# Mutating a nanobody against a Fic family protein

The chemical problem at this site on a Fic family protein was one of mixed character. Aromatic and aliphatic side chains lay among glutamates, a lysine and an arginine, mostly on helices, so a binder had to cover greasy surface without leaving nearby charges unpaired.

Target sequence: MIIPSEEEIIFINKKLGYNTINIGNIEFLTSKLRSMRLGEDEKRNIAKVAGNLWFSLVSLHPFSDGNKRTATEVVRYFLELNNYRLEMPSNGIIYISLKIANGDITLNNLIDIIHSKLVKVK

Starting nanobody (VHH): EVQLVESGGGLVRAGGSLRLSCAASLRGFTSRSRILGWFRQDPGKEREFVAAIRWSDGSTSYPDSVKGRFTISKDNARNAVYLQMNNLKPEDTAVYYCAVILYELPGSESYDYWGQGTQVTVSS

Every structure and outcome here came from a computer prediction, not from an experiment. Residues are numbered sequentially along each chain, without an antibody numbering scheme. All mutations were in the nanobody, and each design was compared with the parent sequence, meaning the best one up to that point.

## L105I

Binder L105, in CDR3, rested against target K15 and L16. Replacing it with isoleucine was expected to reduce affinity, and the variant had no reliable pose. Isoleucine is equally greasy but branches closer to the backbone, so shape may have mattered here.

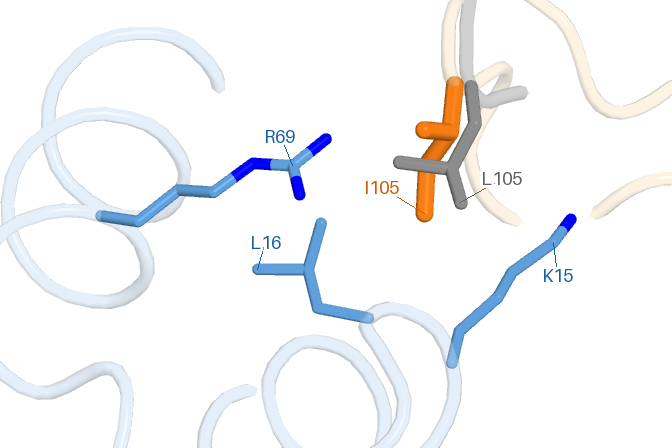
L105I beside target K15, L16 and R69, with the old side chain in gray, the new one in orange and target residues in blue. Only one of the repeated predictions is pictured each time, with dashes for its possible hydrogen bonds; some don't hold up in repeat predictions, and the text doesn't count them.

## T30D + S110Y

In CDR1, T30 hydrogen-bonded to target E8 and Y77 and touched L81, while S110 in CDR3 only grazed target K15. The modelled interface deteriorated, leaving the binder's position uncertain. Aspartate may have been repelled by E8, although the bulky tyrosine could also have been responsible.

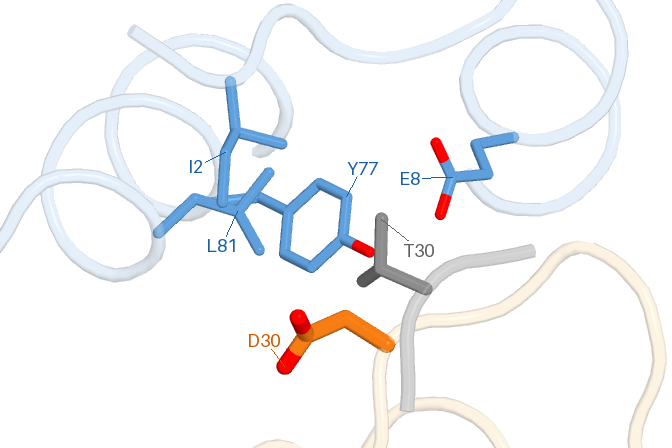
T30D with target I2, E8, Y77 and L81.

## Y103H

Y103, in CDR3, lay against target F11, I12 and Y77 and hydrogen-bonded to E73 and R76, while its backbone bonded to K15. With histidine, predicted affinity fell and no clear binding mode emerged. The smaller ring probably could not both cover the hydrophobic residues and reach the polar ones.

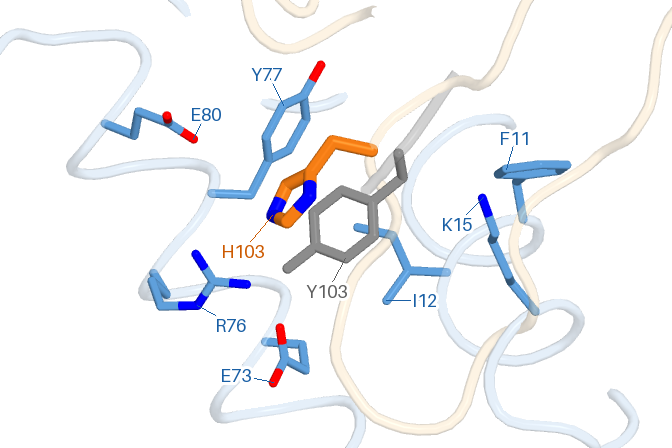
Y103H among target F11, I12, K15, E73, R76, Y77 and E80.

## F29L + S33R

Both positions were in CDR1: F29 packed against target E7, E8 and F11, and S33 touched target Y77 and hydrogen-bonded to E80. The pair was expected to reduce affinity. No dependable pose showed whether the lost aromatic ring or the much longer arginine was to blame.

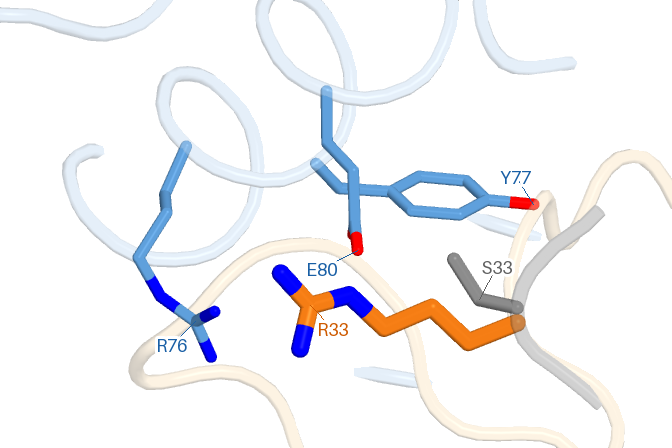
S33R near target R76, Y77 and E80.

## Y103L

Leucine replaced the tyrosine that linked target F11, I12 and Y77 to the charged E73 and R76. The modelled interface deteriorated, and the binder could not be placed with confidence. Together with the histidine result, this suggested that the position needed both a large ring and a far-reaching hydroxyl.

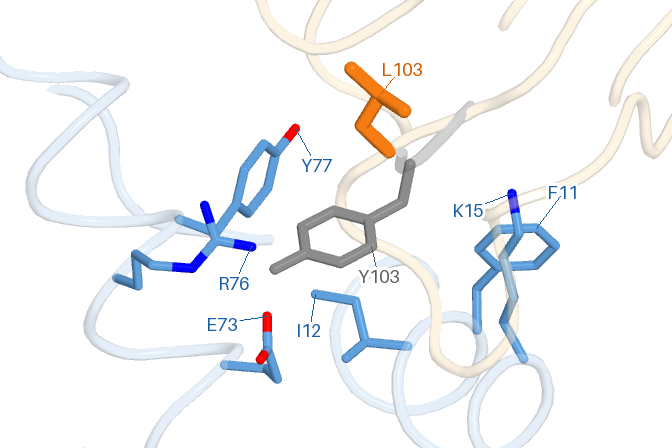
Y103L with target F11, I12, K15, E73, R76 and Y77.

## D112N

D112, in CDR3, formed a salt bridge with target K15 and also touched F11. Its neutral counterpart, asparagine, was expected to reduce affinity and gave no trustworthy pose. Because the two residues are almost the same size, loss of the charge pair was the likeliest cause.

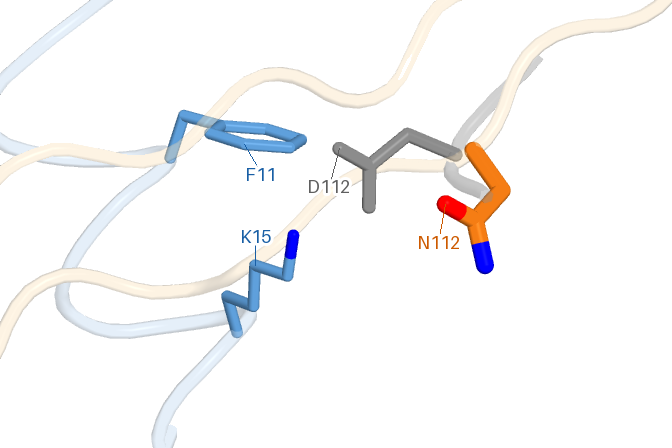
D112N next to target F11 and K15.

## F29H + T30V + E104W

F29 covered target E7, E8 and F11, T30 hydrogen-bonded to target E8 and Y77, and E104 in CDR3 scarcely reached target R76. Predicted affinity dropped, and the complex had no well-defined arrangement. A more polar ring, a missing hydroxyl or the added tryptophan bulk could each have contributed.

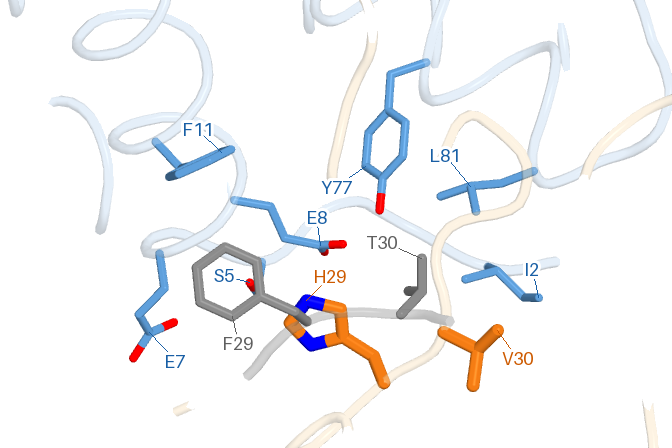
F29H + T30V with target I2, S5, E7, E8, F11, Y77 and L81.

## R32M

R32, in CDR1, leaned on target L81 and hydrogen-bonded to N83. Methionine was expected to enhance affinity, and this design became the parent sequence.

M32 occupied a different spot, against target E8, F11, I12 and Y77, with a backbone hydrogen bond to Y77. Burying a flexible, nonpolar chain there plausibly outweighed the losses nearby, where binder T30 and S33 ceased to make steady contacts. Binder Y103 also gained packing against target E73.

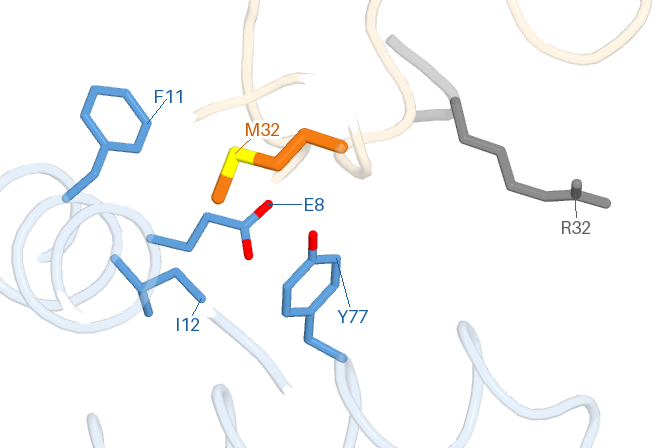
R32M with target E8, F11, I12 and Y77.

## F29Y + S31M + D112P

F29 sat on target E7, E8 and F11, S31 in CDR1 brushed target I2, E8, Y77 and L81, and D112 paired with target K15. The modelled interface deteriorated sharply, with no credible pose. Proline removed the charge that D112N had already suggested was useful, and may have distorted CDR3, but the two larger CDR1 side chains could not be ruled out.

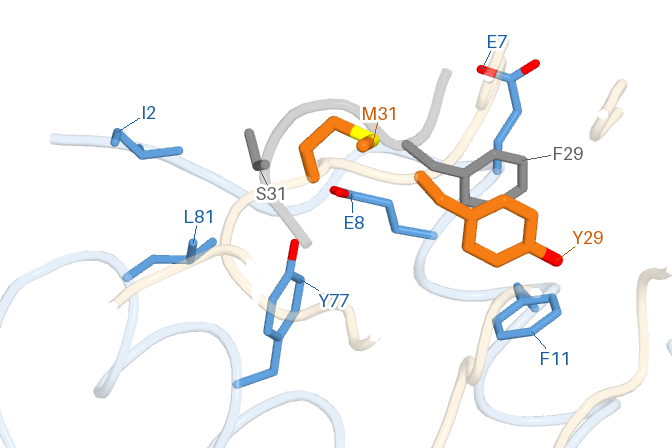
F29Y + S31M near target I2, E7, E8, F11, Y77 and L81.

## T30N + S33I

Neither T30 nor S33 held a steady contact with the target in the parent sequence. With both replaced, the modelled interface improved, and the pair was carried forward.

N30 packed against target I2 and E8 and hydrogen-bonded to E8 and the backbone of I3, as suits an amide that can both donate and accept. I33 found no lasting partner, but neighboring binder R34 gained a salt bridge with target E80. Binder M32 lost its backbone bond to target Y77, and binder Y103 its packing on target F11. The new polar contacts probably helped, though neither mutation was tested alone.

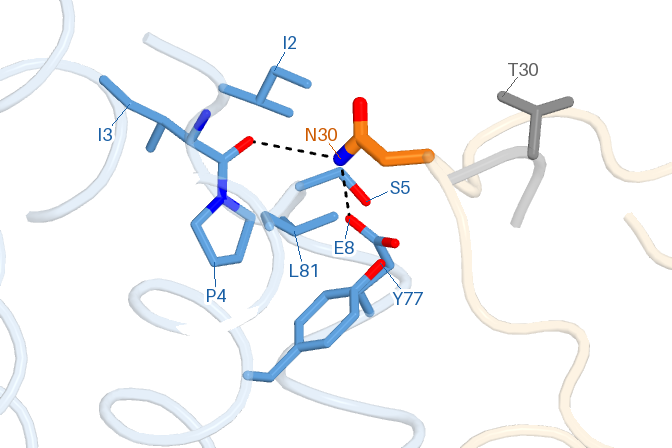
T30N with target I2, I3, P4, S5, E8, Y77 and L81.

## S31G + M32R

The backbone of S31 now hydrogen-bonded to target Y77, and M32 nestled against target E8, F11, I12 and Y77. This combination was expected to reduce affinity greatly.

G31 kept the backbone bond, but R32 made no stable contact, and binder Y103 lost its packing against target I12. The methionine's hydrophobic contacts had apparently been given up with nothing in return.

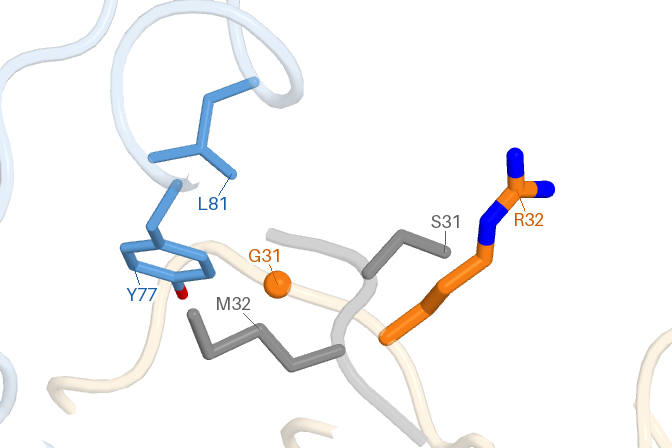
S31G + M32R beside target Y77 and L81.

## S31G + M32R + I101L

The same CDR1 mutations, at the residues bonding to target Y77 and covering the patch around F11, were joined by one at I101, a CDR3 residue that only skimmed target K15. The modelled interface improved, making this the new parent sequence.

The G31 backbone bonded to target E8, and R32 lay against target L81 and hydrogen-bonded to its backbone. Binder N30 lost its packing and its side-chain bond to target E8. Only I101L separated this design from the previous one, yet L101 still hardly touched the target. Its own contacts did not explain the reversal, so it may have acted through loop conformation.

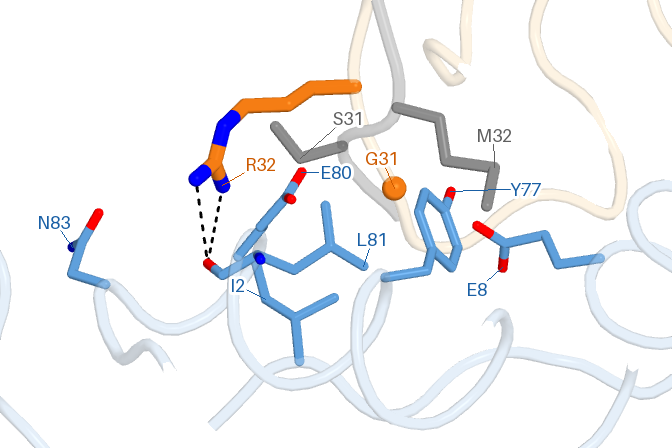
S31G + M32R with target I2, E8, Y77, E80, L81 and N83.

## N30D + G31K + L105R

N30 hydrogen-bonded to the backbone of target I3, the N30 and G31 backbones bonded to target E8, and L105 contacted target K15, L16 and E73. A large loss of affinity was predicted, and no pose was convincing. Aspartate near E8 and arginine near K15 both risked repulsion, while lysine may have crowded the space that glycine left open.

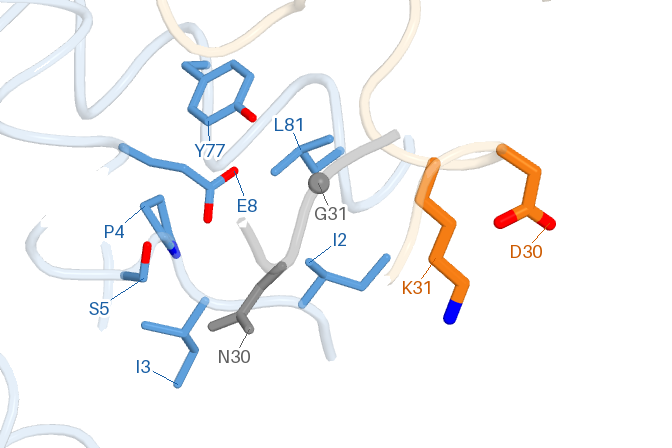
N30D + G31K near target I2, I3, P4, S5, E8, Y77 and L81.

## R32E

R32 packed against target L81 and donated a hydrogen bond to its backbone. Reversing the charge was expected to reduce affinity severely and left the binding mode unresolved. Glutamate cannot donate that bond and, unlike arginine or methionine, would probably be repelled by target E80 or E8.

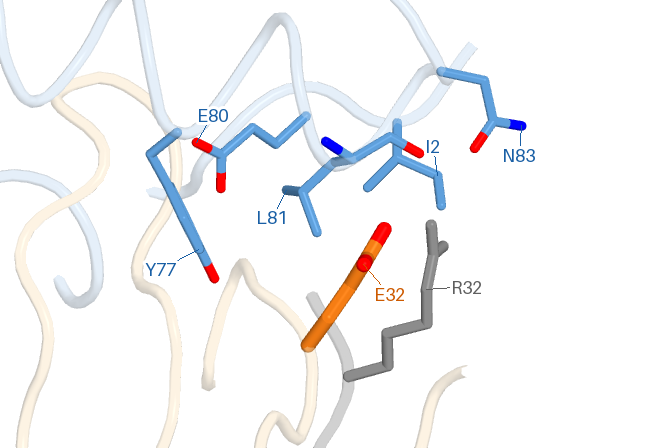
R32E with target I2, Y77, E80, L81 and N83.

## F29P + R34Q

F29 still covered target E7, E8 and F11, and R34 in CDR1 formed the salt bridge with target E80. The modelled interface deteriorated markedly, and no firm pose was found. An aromatic contact and a charge pair were removed together, so their separate costs remained unknown.

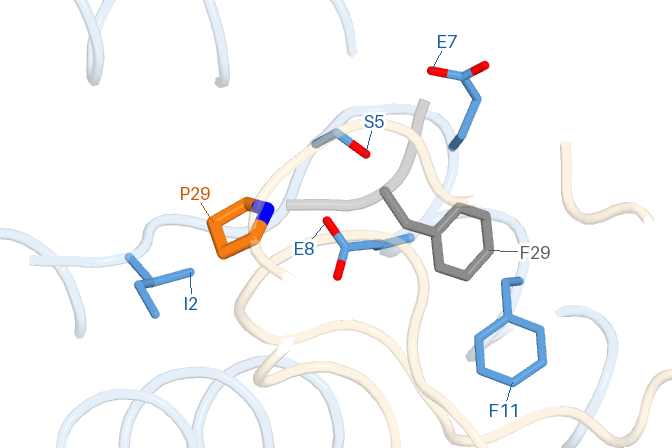
F29P near target I2, S5, E7, E8 and F11.

## N30T + G31S

These mutations restored the starting residues where N30 bonded to target I3 and E8, and G31 to E8. Predicted affinity fell steeply, with no reliable placement of the binder. Threonine and serine had been tolerated earlier, so the loop's rearranged backbone contacts may have come to depend on asparagine, glycine or both.

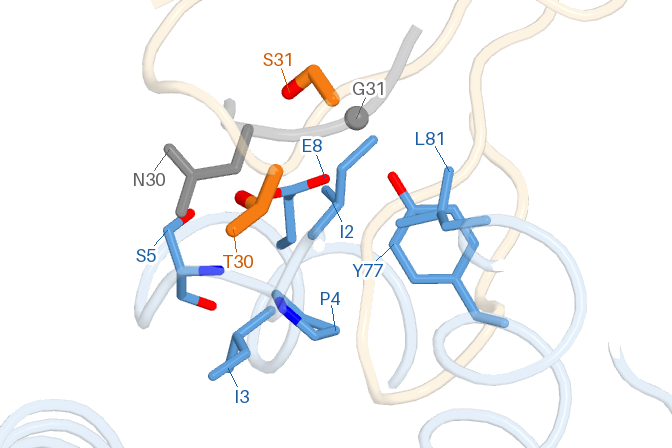
N30T + G31S with target I2, I3, P4, S5, E8, Y77 and L81.

## The resulting design

The best design overall came from S31G + M32R + I101L. With position 32 back at arginine, it differed from the start by T30N + S31G + S33I + I101L. Its modelled interface was much improved over the starting one, although the prediction was only moderately confident.

Final sequence: EVQLVESGGGLVRAGGSLRLSCAASLRGFNGRIRILGWFRQDPGKEREFVAAIRWSDGSTSYPDSVKGRFTISKDNARNAVYLQMNNLKPEDTAVYYCAVLLYELPGSESYDYWGQGTQVTVSS

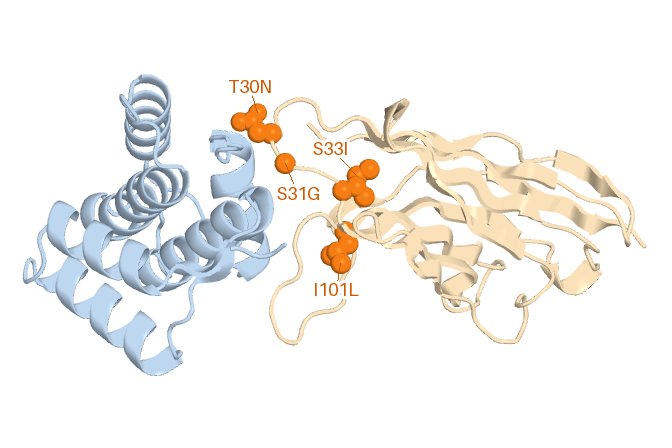
The final complex, with the target in pale blue, the binder in pale orange and the side chains that differ from the start as orange spheres.

## What the predictions favored at this site

In CDR3, the predictions favored tyrosine at 103 to span target F11, Y77, E73 and R76, leucine at 105 against target K15 and L16, and aspartate at 112 to pair with K15. Single substitutions supported each choice. Binder L102 and Y113 added cover over target F11 but were never varied.

In CDR1, the preferred arrangement had phenylalanine at 29 over target F11, asparagine and glycine at 30 and 31 bonding to target I3 and E8, and arginine at 34 facing target E80. That evidence came only from combined mutations. Position 32 depended on context: methionine could fill the hydrophobic patch, whereas arginine beside G31 engaged target L81 only with leucine at 101.

The predictions argued against acidic residues in CDR1 near the target's glutamates, smaller side chains at 103, isoleucine at 105 and loss of the charge at 112.